User: How can a small protein hold on to a surface where greasy side chains lie among charged ones, spread over helices and a strand? The target is a RelE/ParE family toxin from a Bacteroidota type II toxin-antitoxin system.

Target sequence: MKNGYKLLWSERALSDLKNIVDYLLENWTEKELKNFARSLDKRLEIISFNPKIFPKTRKRKEIRKSVLTKHTVIYYETSDKVITIITLFDPRQNPNKLKL

Starting minibinder, 91 residues: MKRVVSLEEAKRRRKNLRIEVDIERTEEFAPEVRAAASRHGLALFSPRTGILFLFQMLLKGHLEEPISLGDFRLVFVLEGDTVTIYPERRQ

Structure prediction before any mutation:
């Protein structure tokens, strides 16, 4: 089954995902990692089928954000038939660390 | 120009890459990908997300590819700044 838009991951987003996985493996159980992964997977399907379902940010580009958990916000960019995952950002960090 | 690259080359280039999973090829291996992910606590991923996590764990050195992936290996195809990843049956 085709999921609509292609999903590409920036290196930053892949690094963010690695950091989240590392944190969960070091400080929590595999169960918590599975819960995170399940949530992420479901959200990416929603985004790939309907990329405009979540609100735009106030940035110059067509960047949107989707709150996954209180510790993870997905920032992604849409273009012609492609979605690029830009970062998985912890909103409790200093907002100045969010570069889009 | 597309070319197959090694895991080591993908590791060296990762900061400059966009990562894509070939969904159609990956769906042919859905049970195997889930099984490999489950051995590392990554169960219930879609095959696409499972491949991304397995790739990340390989980049980190958390997995040993022949042992951790079992029945399949990952193939990396570089074109421009995009690496497309898909599973392939191990011989």

Model: It has to cover nonpolar patches while leaving charges either solvated or paired. Every structure here is predicted, and every outcome is inferred from those models rather than measured. Each variant is compared with the parent, the best design so far. The starting binder has no reliably predicted placement on the target.

User: What does A43->L do in a binder loop?

Model: It is computed to be unfavorable, so A43 stays. Neither version docks convincingly, which leaves no contacts to explain the difference.

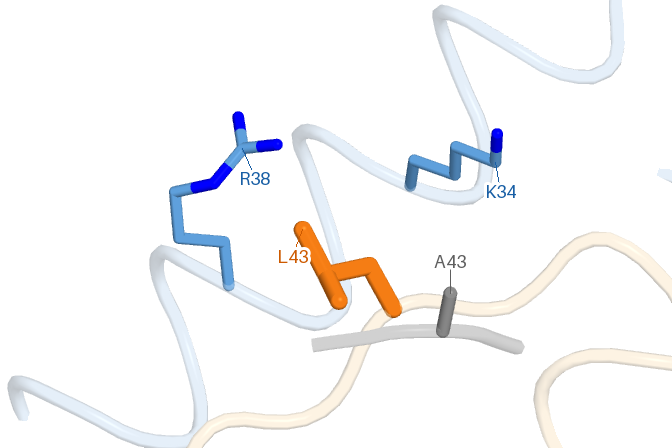
A43->L near target K34 and R38, with the old side chain gray, the new one orange and target residues blue. These views use one predicted model apiece and draw its polar contacts as dashes; only those that persist from model to model count as bonds in the text.

User: And H62->E, also in a loop?

Model: The modelled interaction gets much stronger, and this variant becomes the parent. With histidine the binder's placement is uncertain, whereas E62 forms a salt bridge with target K18. Pairing a carboxylate with that lysine plausibly helps settle the binder in one position.

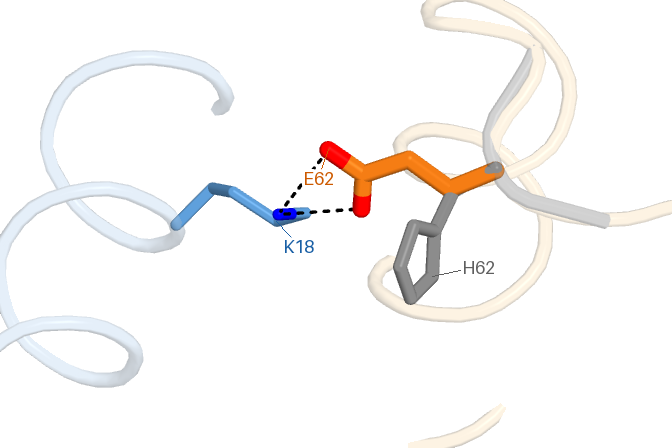
H62->E beside target K18, with the old binder laid onto the new pose.

User: What about removing a loop side chain with L44->G?

Model: That is computed to be favorable and is carried forward. Leucine rests against target L33 and K34, while glycine only grazes K34, A37, R38 and D41. Binder I19 also loses its packing against target W9. The contacts alone don't explain the gain, though leucine may be too bulky or greasy beside this largely charged stretch.

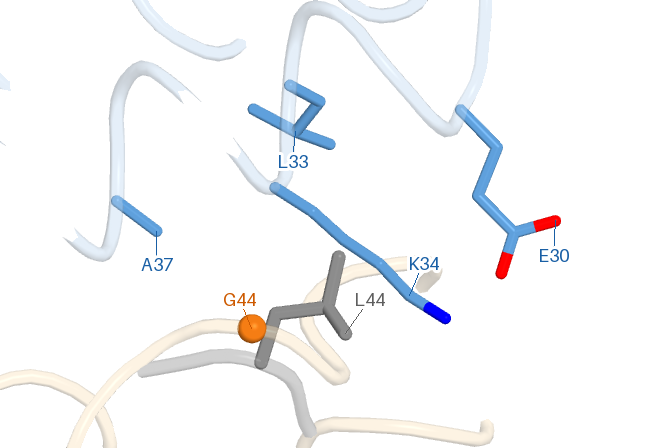
L44->G with target E30, L33, K34 and A37.

User: How does L52->W fare in the binder's third helix?

Model: The modelled interaction gets much weaker, so L52 remains. Leucine sits against target W9 and L14, and tryptophan additionally reaches target L7 and L44. The patch is nonpolar, but the large indole probably fits it poorly. Touching more residues need not mean fitting better.

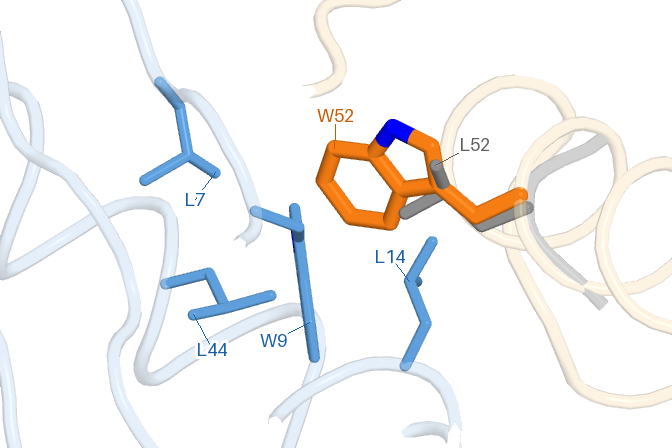
L52->W among target L7, W9, L14 and L44.

User: And Q56->V, a turn along that helix?

Model: The prediction is about the same, and the parent keeps Q56. Both side chains contact target L14 and K18, but valine cannot make glutamine's hydrogen bond to the L14 backbone. That bond appears dispensable.

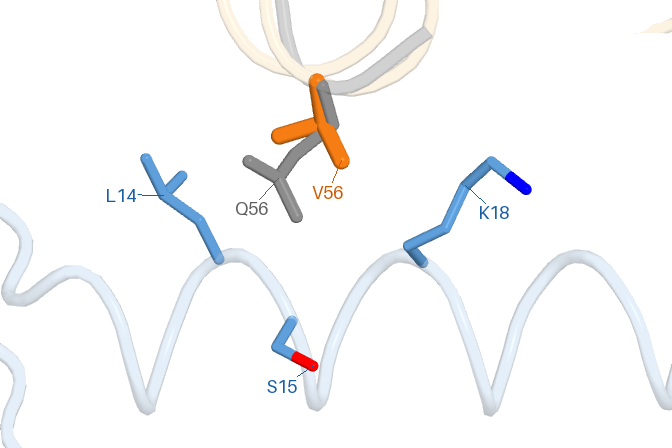
Q56->V with target L14, S15 and K18.

User: What happens with R14->H in the first helix?

Model: It is computed to be neutral and is not adopted. Histidine lies against target E11 as arginine does. Binder F55 loses contact with target L14, at no evident cost.

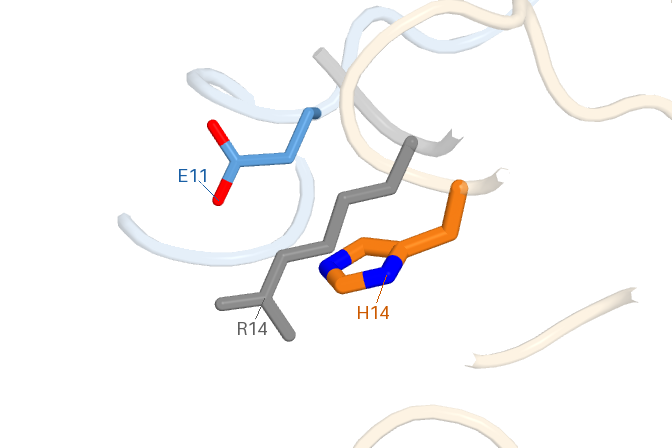
R14->H beside target E11.

User: And R14->N?

Model: Again the modelled interaction holds level, so R14 stays. The shorter, uncharged asparagine still meets target E11, suggesting that this contact needs no positive charge.

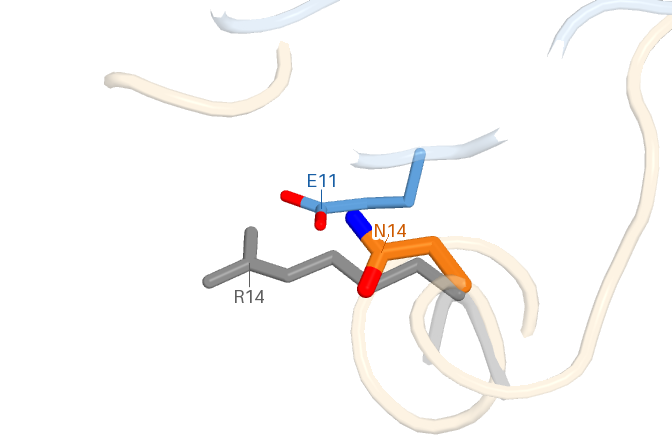
R14->N beside target E11.

User: What does E20->V do on the binder's first strand?

Model: It makes little predicted difference, and E20 is retained. Valine preserves the packing against target K6 and L8 but gives up the salt bridge to K6. That ion pair may barely repay the cost of shedding water, or valine's liking for strands may compensate.

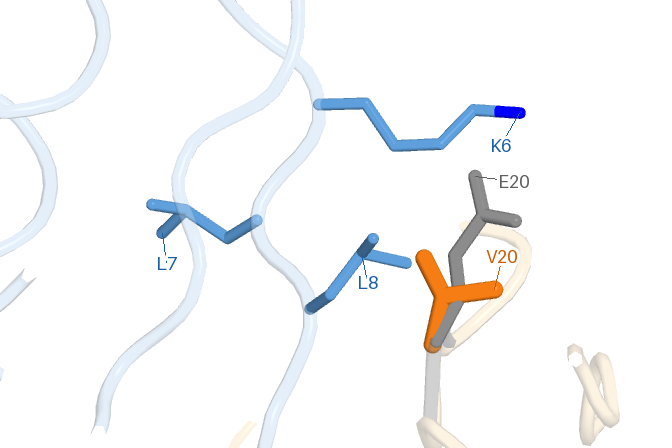
E20->V with target K6, L7 and L8.

User: How about F53->L in the third helix?

Model: The modelled interaction gets stronger, making this the new parent. Phenylalanine contacts target K18 and V21, and leucine keeps both while adding L17. Binder K60 also gains a salt bridge with target D22, although it comes near the like charge of K18. A smaller aliphatic side chain may let the helices sit together more comfortably.

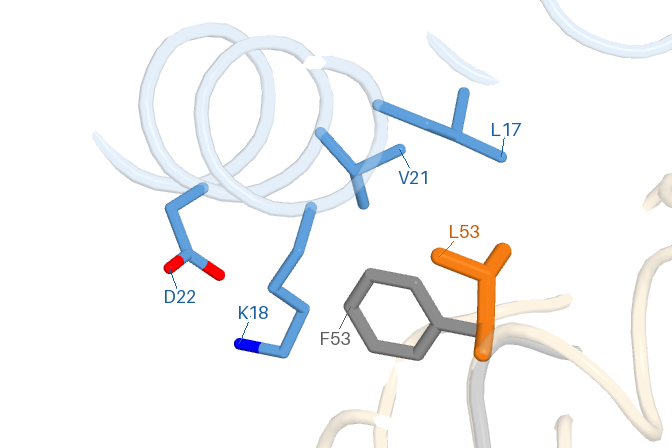
F53->L with target L17, K18, V21 and D22.

User: What follows from the loop change G41->S?

Model: The computed result hardly moves, so G41 stays. Glycine brushes target L25 and L33, while serine makes fuller contact with L25. A small polar group probably gains little from a leucine surface.

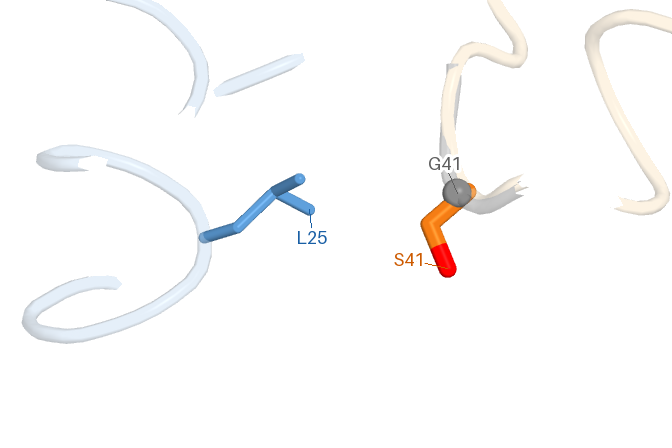
G41->S beside target L25.

User: And F55->V in the third helix?

Model: It comes out even in the prediction and is set aside. Phenylalanine leans on target L14, whereas valine has no consistent target partner. The ring seems optional, perhaps because binder I19 and L52 also cover L14.

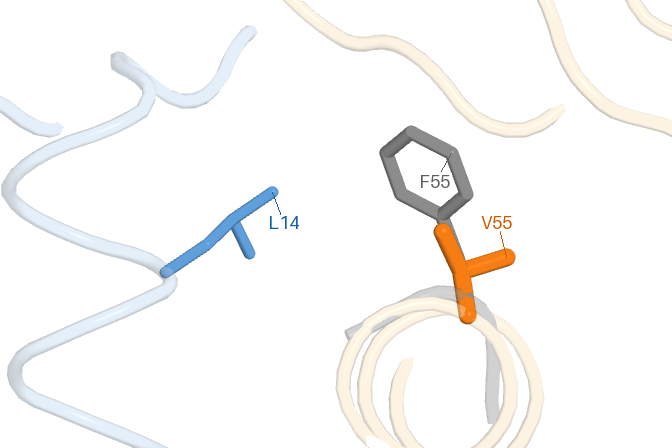
F55->V near target L14.

User: What does G44->T do?

Model: The modelled interaction is essentially unchanged, and glycine stays. Threonine turns glancing contacts with target K34, A37 and R38 into real packing, while binder K60 loses its bridge to target D22. These effects might offset each other, but the position evidently accepts a small polar residue as well as glycine.

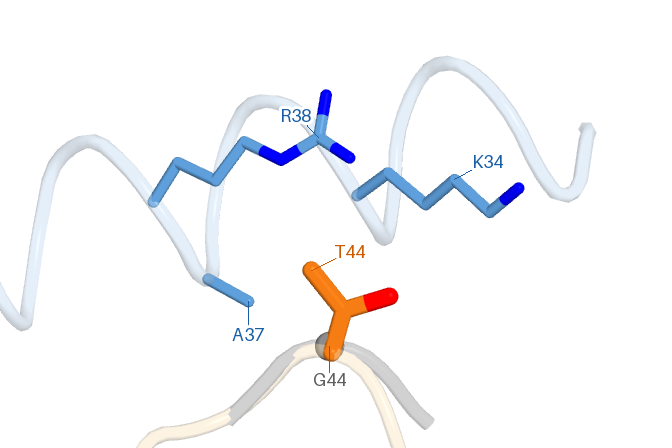
G44->T with target K34, A37 and R38.

User: And exchanging isomers, with L53->I?

Model: This is computed to be neutral, leaving L53 in place. Of leucine's target partners L17, K18 and V21, isoleucine keeps only L17. Both aliphatic residues reach L17 and phenylalanine does not, so that contact may be the useful one.

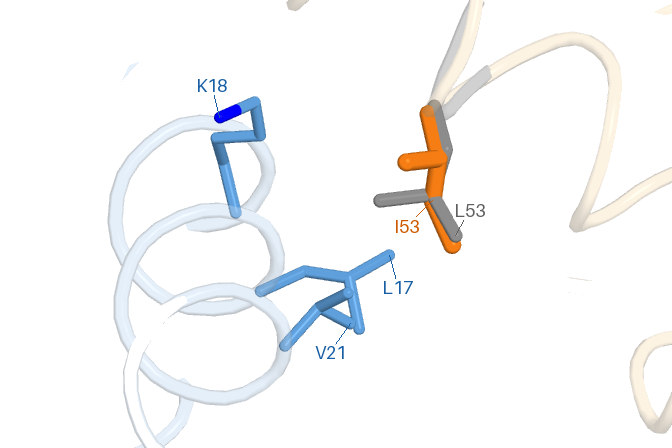
L53->I with target L17, K18 and V21.

User: How does M57->Y fare on the same helix?

Model: Predicted binding stays about level, and M57 is kept. Tyrosine retains methionine's contact with target K18 and adds packing and a hydrogen bond with D22. Meanwhile, binder L53 loses contact with K18, and binder K60 loses both its D22 bridge and its closeness to K18. It looks like an even trade.

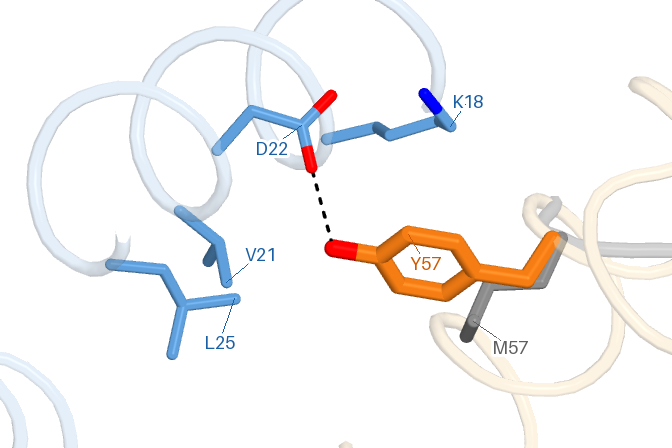
M57->Y with target K18, V21, D22 and L25.

User: What about I19->F on the first strand?

Model: The modelled interaction is much the same, so I19 remains. Both residues make a backbone hydrogen bond with the backbone of target W9 and touch L14, and phenylalanine also reaches E11. Main-chain pairing can survive a side-chain swap, which may explain the tolerance.

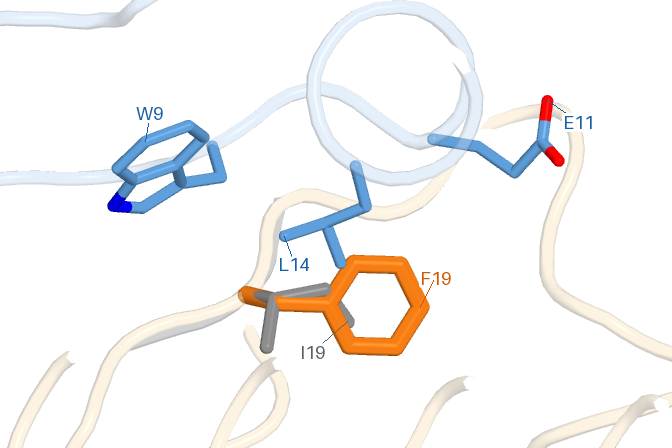
I19->F with target W9, E11 and L14.

User: And R14->P in the first helix?

Model: It is computed to be neither favorable nor unfavorable, and the parent stands. In this parent, arginine both packs against target E11 and forms a salt bridge with it. Proline makes no lasting contact, but binder L17 and I19 now meet E11, possibly making up the loss.

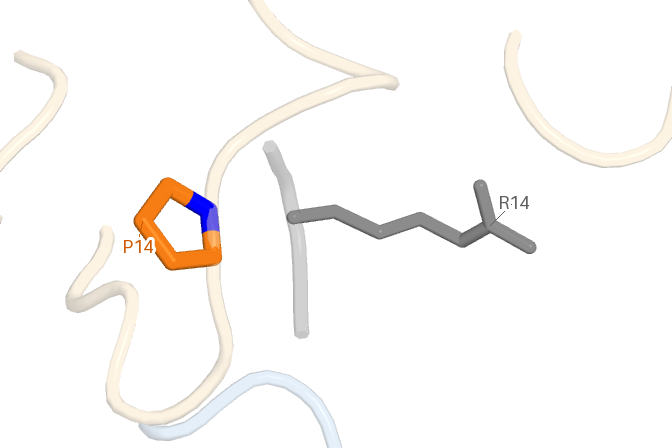
R14->P, with the old binder laid onto the new pose and no target residue close enough to draw.

User: What does K60->Q do in the third helix?

Model: The prediction barely shifts, so K60 stays. Lysine pairs with target D22 but lies near the positive K18, whereas glutamine only skims K18. Removing an attraction and a repulsion together probably cancels out.

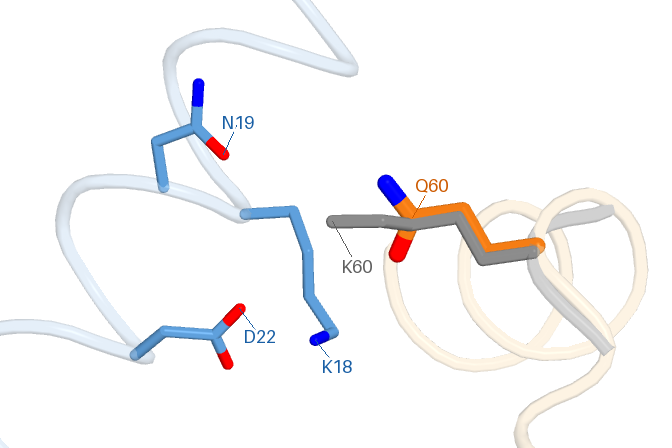
K60->Q with target K18, N19 and D22.

User: Which design is best overall?

Model: The one carrying H62->E, L44->G and F53->L. Its modelled interaction is far stronger than the start's, and its interface is confidently predicted.

Its sequence: MKRVVSLEEAKRRRKNLRIEVDIERTEEFAPEVRAAASRHGLAGFSPRTGILLLFQMLLKGELEEPISLGDFRLVFVLEGDTVTIYPERRQ

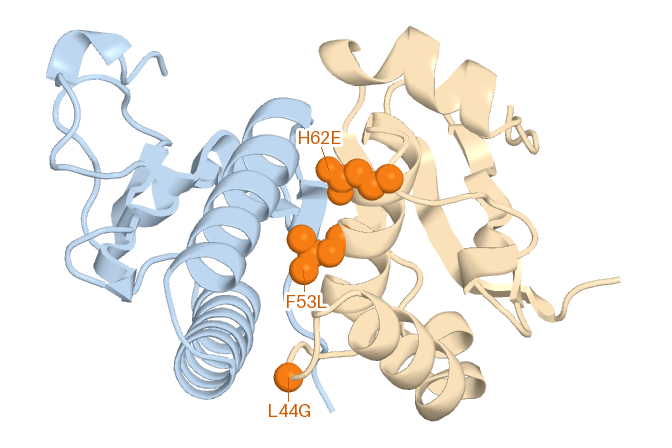
The whole final complex, with the target pale blue, the binder pale orange and side chains that differ from the start as orange spheres.

User: So what does this target want from a binder?

Model: The predictions favor a carboxylate at binder position 62 to pair with target K18, leucine at 52 against target W9 and L14, and leucine or isoleucine at 53 to reach target L17. At binder position 44, they prefer glycine or threonine to leucine.

The modelled interface also pairs the backbone of binder I19 with target W9, sets binder F45 against target V21, L33, F36 and A37, and hydrogen bonds binder S46 and T49 to target D41. This suggests a large nonpolar group at 45 and small hydrogen-bond donors at 46 and 49, though no variant tests those three.

Binder positions 14, 19, 20, 41, 55, 56, 57 and 60 tolerate the individual changes tried, even when a salt bridge disappears. The predictions argue against leucine at 44, phenylalanine at 53 and especially tryptophan at 52. Leucine at 43 is also disfavored, but that comparison rests on uncertain structures.